Fitting a Nanobody to a YCII-Related Domain

A phenylalanine sits on one helix of our target, a YCII-related domain-containing protein, and it brings a broad, flat, nonpolar ring. What should a nanobody make of that ring and the surface around it?

The target sequence is: MAQTKYLLSVYGVEGAPAPTAEQMQEAFAAVDAFNRQLQEKGAWVFAGGLCPPDTATVVSVSEAQVMTTDGPFAESREHLGGFWVIQAADLDEALEWSRQASVACANPVEVRPFQSDV

The starting nanobody is: DVQLVESGGGLVQPGGSLRLSCAASGFTSSINAMGWFRQAPGKEREFIGAINWRDGSTFYAVSVKGRFTISRDNSKNTLYLQMNSLRPEDTAVYYCAADPGSYGGFYSFDYWGQGTLVTVSS

Structure prediction before any mutation:
């Protein structure tokens, strides 16, 4: 039985209001419950939250010279804030998981399949 | 290495009090939130409450509200759980958890301690 991996992404927007304590309470509890469901159903691969984009560093090499640049790669007001990597039989199953993820974190969730079996 | 170490668990009589500590070390960035979970034998893990590490605001599950108090010491990266009016149903392994910093509303605890046992019994 082949499973395909999907990336479920949550983006933050620069300057968005900080969540209230009630919103944080609801999100922490709901996300924990959702993560446990993923694990119980064998759909869990990995998940994590990311630090703010001003902690990022871009590393590149040109003509054997390593260069580093502070800040995120993209000049955007929206940056990846966290993600899940899940396994699902098909896109329909991944979309159902993603609906549950979006409800749990109270944010839109972007769903992208991984190329072939990775 | 990120480590969360709980301490302070033990045996206590119903109606009693107990204070748990969780020392956090090894973080390369600031901590966004820390919280407490518990798991009784044969039951699913239950969220108890958390503290926003930046502003100190706290929030609690209904089952413990009014009885448990979460506090922190930012200078020592230490989280506390004061448990009062303990009941036999509070018997569980209590886990400390940390969210090292999520951007954009992804609130997930990535780091977990090994747990400390609290037994509430006559």
């Amino acid at each position: 039985m082949a499973q395909t991996k999907y990336l479920l992404s949550v983006y933050g927007v620069e300057g968005a209001p900080a969540p209230t304590a009630e919103q944080m309470q609801e999100a922490f509890a709901a996300v924990d419950a959702f993560n446990r469901q993923l694990q119980e159903k064998g759909a869990w691969v990995f998940a994590g939250g990311l630090c703010p984009p001003d902690t990022a560093t871009v590393v590149s090499v040109s003509e054997a010279q390593v260069m580093t640049t502070d800040g995120p790669f993209a000049e955007s007001r929206e940056h990846l804030g966290g993600f899940w990597v899940i396994q699902a039989a098909d896109l329909d199953e991944a979309l159902e998981w993603s609906r549950q993820a979006s409800v749990a974190c109270a944010n839109p969730v972007e769903v992208r399949p991984f190329q072939s079996d990775v | 290495d990120v480590q969360l170490v709980e301490s302070g668990g033990g045996l206590v009589q119903p109606g009693g009090s107990l204070r748990l500590s969780c020392a956090a070390s090894g973080f390369t960035s600031s901590i966004n939130a820390m919280g407490w979970f518990r798991q009784a034998p044969g039951k699913e893990r239950e969220f108890i409450g958390a503290i926003n590490w930046r502003d100190g605001s706290t929030f609690y599950a209904v089952s413990v509200k009014g009885r448990f108090t979460i506090s922190r010491d930012n200078s020592k990266n230490t989280l506390y759980l004061q448990m009062n009016s303990l009941r036999p149903e509070d018997t569980a392994v209590y886990y400390c958890a940390a969210d090292p910093g999520s951007y954009g509303g992804f609130y997930s605890f990535d780091y977990w301690g090994q747990g400390t046992l609290v037994t509430v019994s006559s």

All structures and binding outcomes here are computed predictions, and none is measured. Residues are numbered sequentially along each chain, without an antibody numbering scheme. Every replacement is in the binder, and each round modifies the running best, initially the starting design.

Do N52R in CDR2 and F106A in CDR3 cost us anything in predicted binding? Yes, binding is lost. One adds a positive charge and the other removes a ring, but neither this variant nor the start docks reliably, so contacts cannot explain the loss.

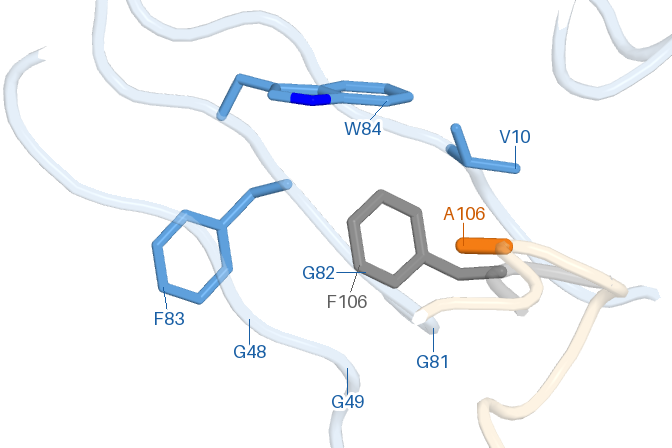
F106A is shown near target Val10, Gly82 and Trp84, with the old side chain gray, the new one orange and target residues blue. Throughout, dashed lines are the polar contacts of just the one model drawn; a bond that most other predictions lack is treated as absent in the text.

True or false: S102G is predicted to bind less tightly than the running best. False; binding is roughly equal. With the serine side chain gone, this CDR3 position just grazes target Leu50. We keep the starting design.

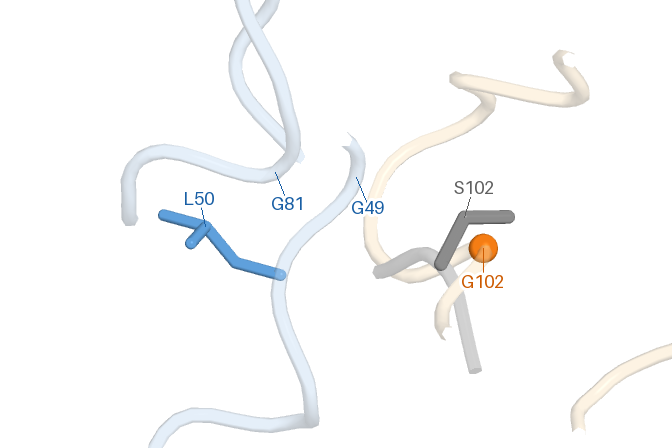
S102G is shown with target Gly49, Leu50 and Gly81.

Is the variant with Y103M, G105S and Y107I better, worse or the same? Worse, the prediction says. CDR3 gives up two rings and a flexible glycine together, and without a dependable pose we cannot tell which matters.

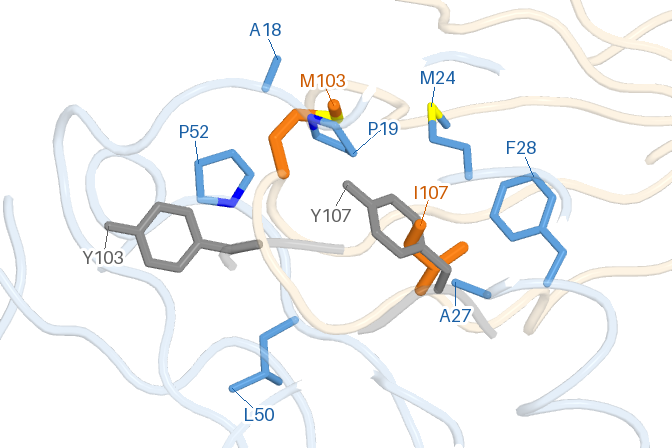
Y103M and Y107I are shown near target Met24, Phe28, Leu50 and Pro52.

Up, down or flat: where do G56D and D110L send predicted binding? Up, by a long way. A definite pose emerges, with Leu110 in CDR3 resting on target Ala47 and Gly48, while Asp56 in CDR2 finds no lasting partner. Leucine plausibly suits that nonpolar strand better than a charged aspartate, though neither replacement is tested alone. Both enter the running best.

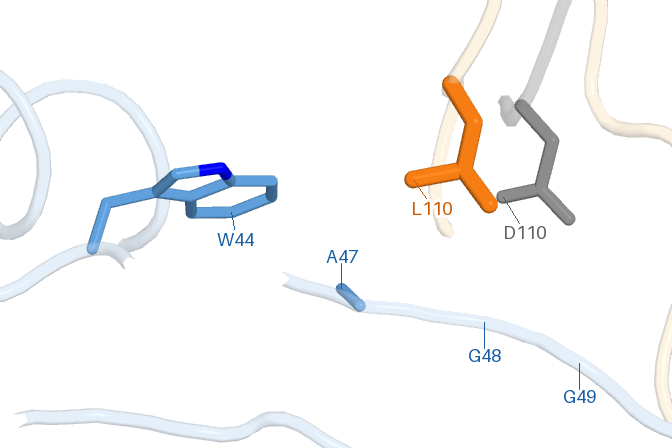
D110L is shown with target Trp44, Ala47 and Gly48.

Does Y103F cost us anything? Yes, a great deal of predicted binding. The binder's Tyr103 lies against target Gly12, Pro52, Pro53, His79 and Gly81, and its backbone hydrogen-bonds to the backbones of Leu50 and Gly81. Phenylalanine lacks only the hydroxyl, yet the pose becomes uncertain. The hydroxyl seems to matter, although those backbone bonds do not explain why.

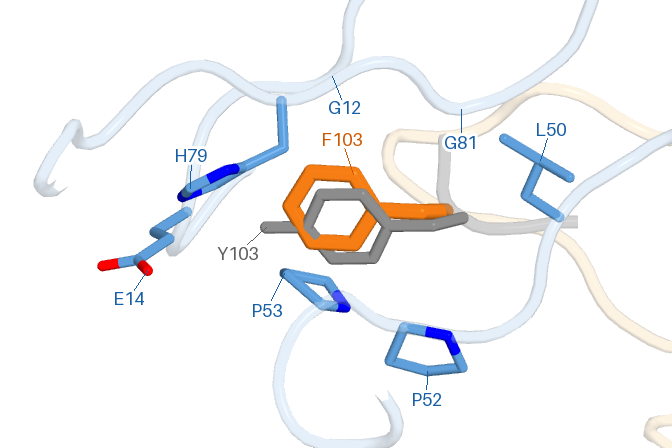
Y103F is shown among target Gly12, Pro52, Pro53 and His79.

True or false: Y103V weakens modelled binding. True, and severely. Again the nanobody has no settled placement. A short, branched valine probably cannot span the surface that tyrosine covers, but the previous round warns us that a ring alone is also insufficient.

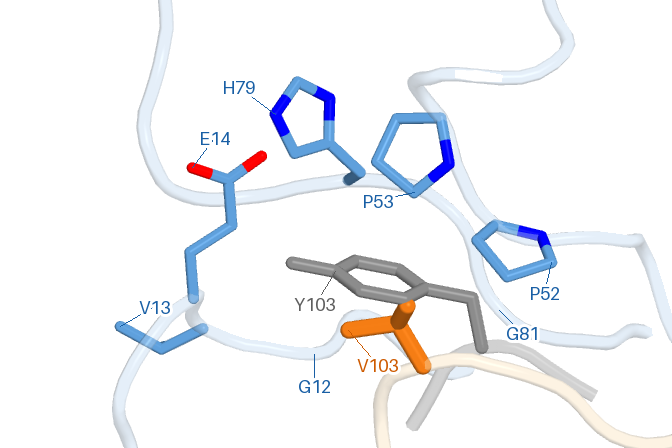
Y103V is shown near target Pro52, Pro53, His79 and Gly81.

Do D99S, F109W and L110M leave predicted binding better, worse or the same? Far worse. Beforehand, binder Asp99 and Phe109 meet target Phe28, and Leu110 meets target Ala47 and Gly48; afterward, no reliable pose remains. The larger tryptophan may crowd the helix, but we cannot single it out.

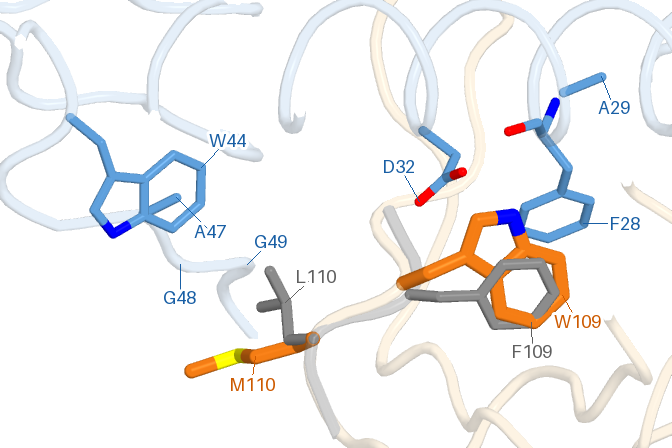
L110M and F109W are laid onto the earlier pose, near target Phe28, Trp44 and Ala47.

Up, down or flat: what does S102G do on the present running best? Up, in the prediction, and we keep it. Serine sat against target Gly49, whereas glycine only brushes Gly49, Leu50 and Gly81. Binder Phe106 gains target Val10, although contacts with target Gln25 and Asn107 disappear. Glycine may let the loop settle more comfortably along the strands. Notice that the same replacement made little difference in the starting design: its value depends on the rest of the sequence.

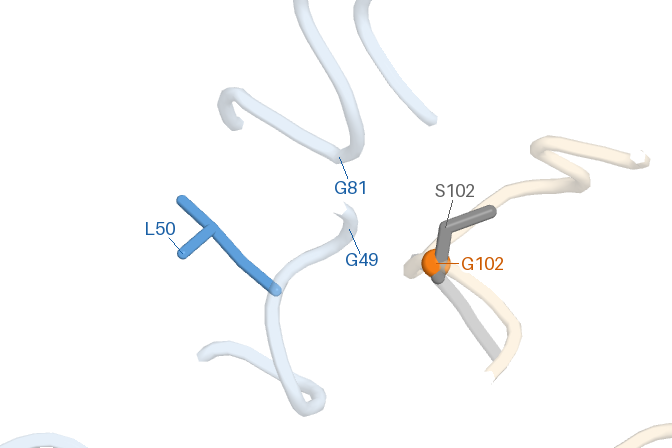
S102G is shown beside target Gly49, Leu50 and Gly81.

Is there a price for G105Y and S108Q? Yes, predicted binding falls. Position 105 trades a faint touch on target Asn107 for packing against Pro17, Ala18 and Pro19. Gln108 hydrogen-bonds to target Asn35, as serine did, and also leans on Val31 and Asn35. The added contacts do not explain the decline, and they caution us against equating more contact with a better design.

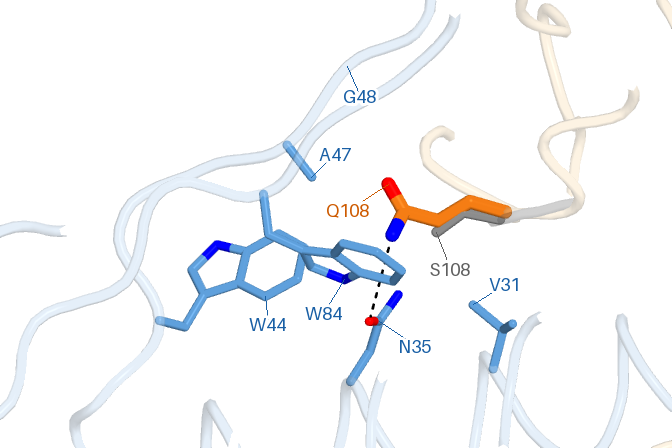
S108Q is shown with target Val31, Asn35 and Trp44.

True or false: D99R is expected to loosen binding. True, by a wide margin. Arginine meets target Phe28 just as aspartate did, but it is longer and oppositely charged. Some contacts form elsewhere, while binder Ala33 leaves Phe28 and binder Glu44 loses its salt bridge to target Arg36. Accommodating arginine may shift the wider interface.

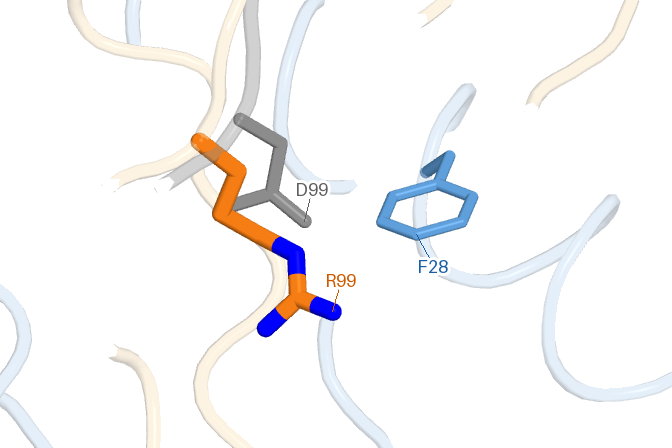
D99R is shown beside target Phe28.

Better, worse or the same with P100A and G105Y? Much worse, as modelled. Tyr105 reaches target Ala18 and Pro19, where glycine only skimmed target Asn107. Neither proline nor alanine at 100 holds a steady target contact, so any effect from that position is probably indirect.

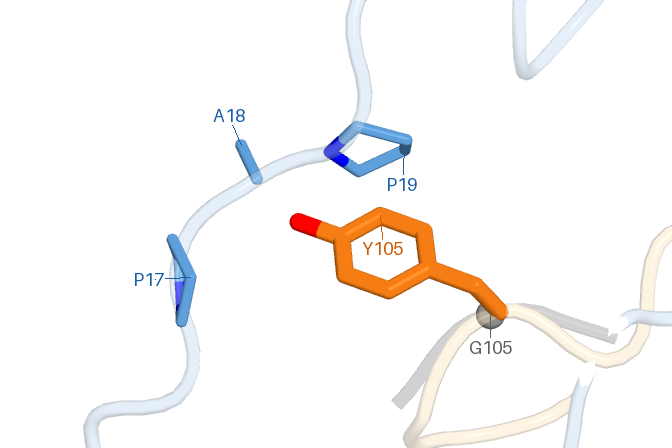
G105Y is shown with target Pro17, Ala18 and Pro19.

Up, down or flat for P100A alone? Predicted binding goes sharply down. Alanine gains a glancing contact with target Gly49, and among other shifts binder Tyr107 leaves target Met24. Proline restricts its own backbone, so it may hold CDR3 in a useful shape without needing a partner on the target.

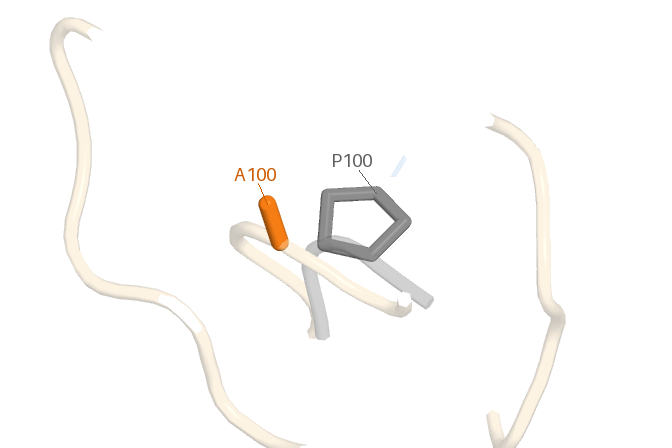
P100A is shown with no target residue close enough to draw.

Do N52L, D99S and G105Y cost us anything? No, they gain predicted binding, and all three join the running best. Leu52 packs against target Met24, which asparagine hardly reached, and Tyr105 covers target Ala18, Pro19 and Met24. Ser99 gives up aspartate's contact with target Phe28, while binder Ala50 picks that ring up. Better nonpolar cover around the methionine is a reasonable guess, but the credit belongs to the set: D99S and G105Y have both appeared in losing combinations.

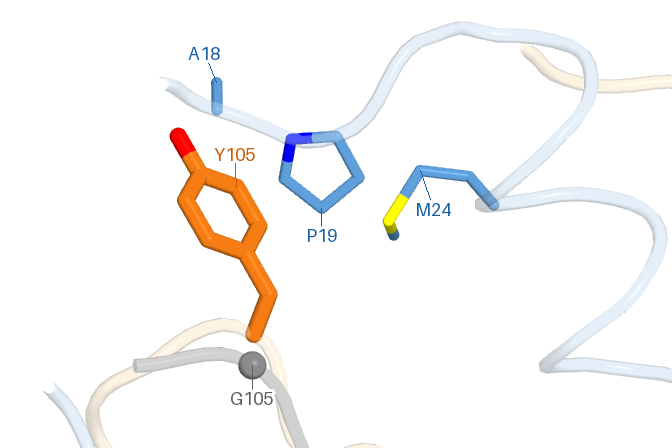
G105Y is shown with target Ala18, Pro19 and Met24.

True or false: G102D, S108L and F109Y together reduce predicted binding. True, greatly, and the pose is no longer dependable. Previously Gly102 skimmed the target's strands, Ser108 hydrogen-bonded to target Asn35, and Phe109 lay on target Phe28. A charge in tight quarters, a lost hydrogen bond or a buried hydroxyl could each contribute.

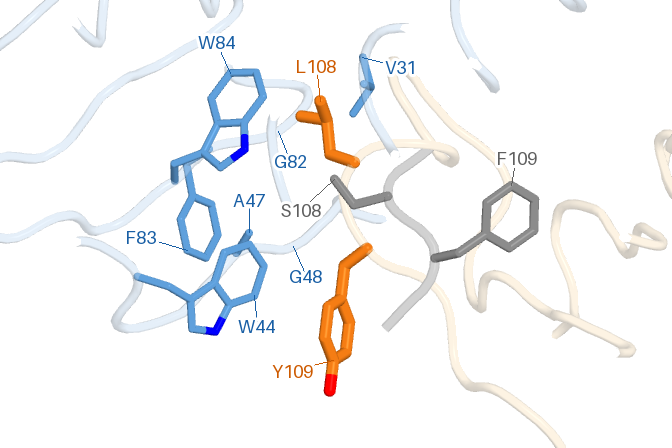
S108L and F109Y are shown near target Val31, Trp44 and Trp84.

Do we pay anything for F106L? Yes, modelled binding drops steeply. Phenylalanine spans target Val10, Gly82 and Trp84, whereas leucine retains only Trp84. Despite gains elsewhere, the binder's framework Phe47 also lets go of target Gln25, Phe28 and Ala29. Both side chains are hydrophobic, so this patch of sheet appears to need the ring's breadth.

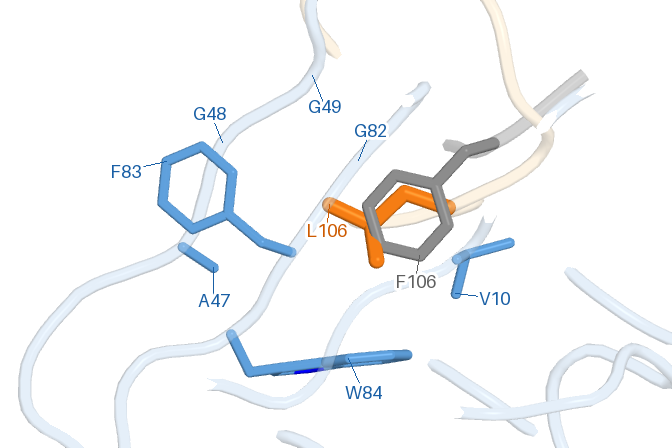
F106L is shown among target Val10, Gly82 and Trp84.

True or false: G102S with S108L binds less tightly in the prediction. True. Ser102 returns to target Gly49, and Leu108 exchanges the hydrogen bond to target Asn35 for packing on Ala47, Gly48 and Trp84. Binder Tyr105 also loses target Met24. Since G102S undoes an earlier gain, we cannot pin the loss on leucine.

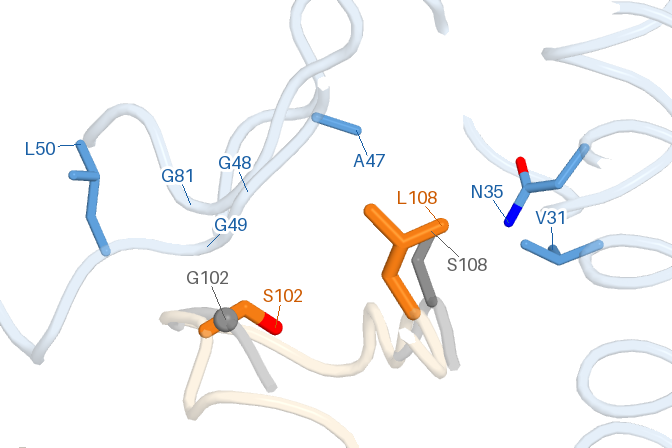
S108L and G102S are shown near target Asn35, Ala47, Gly48 and Gly49.

Is G104D better, worse or the same for predicted binding? Far worse. Glycine lightly touches target Gly12, while aspartate finds no stable contact. Its neighbours shift too: Tyr103 loses its backbone hydrogen bond to target Gly81, and Tyr105 leaves target Ala18 and Pro19 and meets Gly12. Glycine probably permits a turn that positions both tyrosines.

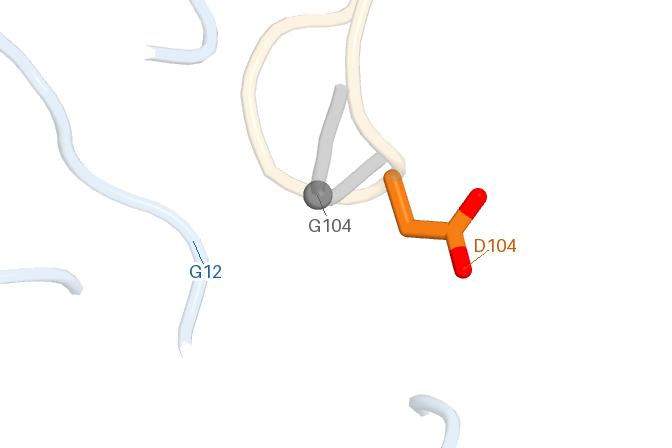
G104D is shown beside target Gly12.

Up, down or flat for F109L? Far down, by the prediction. Leucine still touches target Phe28, but amid other rearrangements binder Phe59 leaves that ring, Tyr105 leaves target Met24, and Arg45 loses its backbone hydrogen bond to target Arg36. Ring against ring may set a geometry that leucine cannot reproduce.

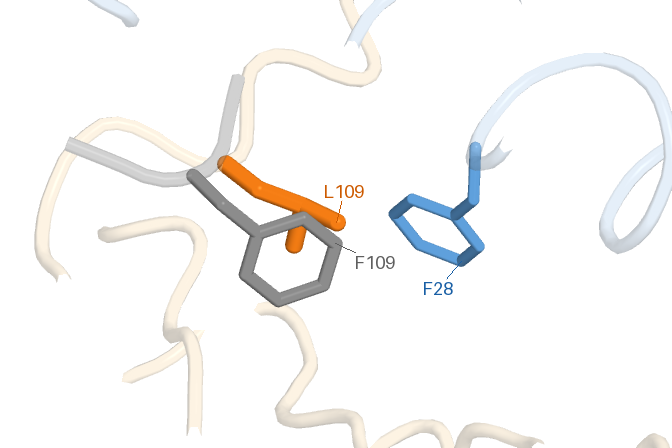
F109L is shown beside target Phe28.

The best design overall comes from round thirteen and carries N52L, G56D, D99S, S102G, G105Y and D110L. It is predicted to bind far better than the start, with a confidently modelled interface.

Its sequence is: DVQLVESGGGLVQPGGSLRLSCAASGFTSSINAMGWFRQAPGKEREFIGAILWRDDSTFYAVSVKGRFTISRDNSKNTLYLQMNSLRPEDTAVYYCAASPGGYGYFYSFLYWGQGTLVTVSS

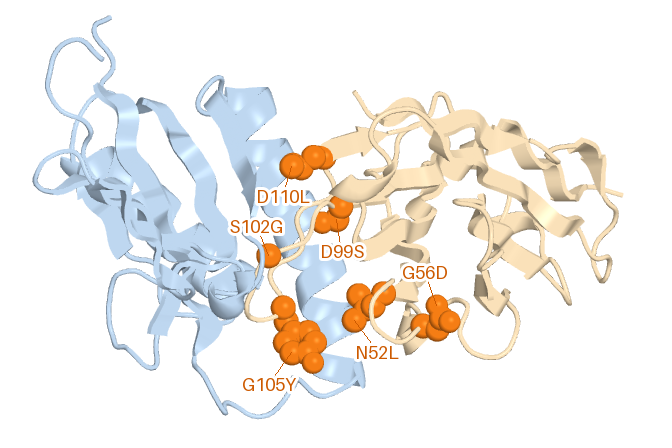
The whole final complex is shown with the target pale blue, the binder pale orange and side chains that differ from the start as orange spheres.

So what does this target want? Around its Phe28 and Met24, the predictions favor nonpolar cover, supplied by binder Phe47, Ala50, Leu52, Phe59, Tyr105, Tyr107 and Phe109. Along its strands and adjoining loops, they favor tyrosine at binder position 103 with its backbone hydrogen bonds intact, phenylalanine at 106, and a nonpolar residue such as the leucine at 110. Polar contacts complete the modelled interface: binder Glu44 pairs with target Arg36, binder Arg45 with target Asp32, and binder Ser108 with target Asn35.

The predictions also favor residues that appear to shape CDR3, namely proline at 100 and glycine at 102 and 104. They argue against arginine at 99, against removing the hydroxyl at 103, and against trading the ring at 106 or 109 for leucine.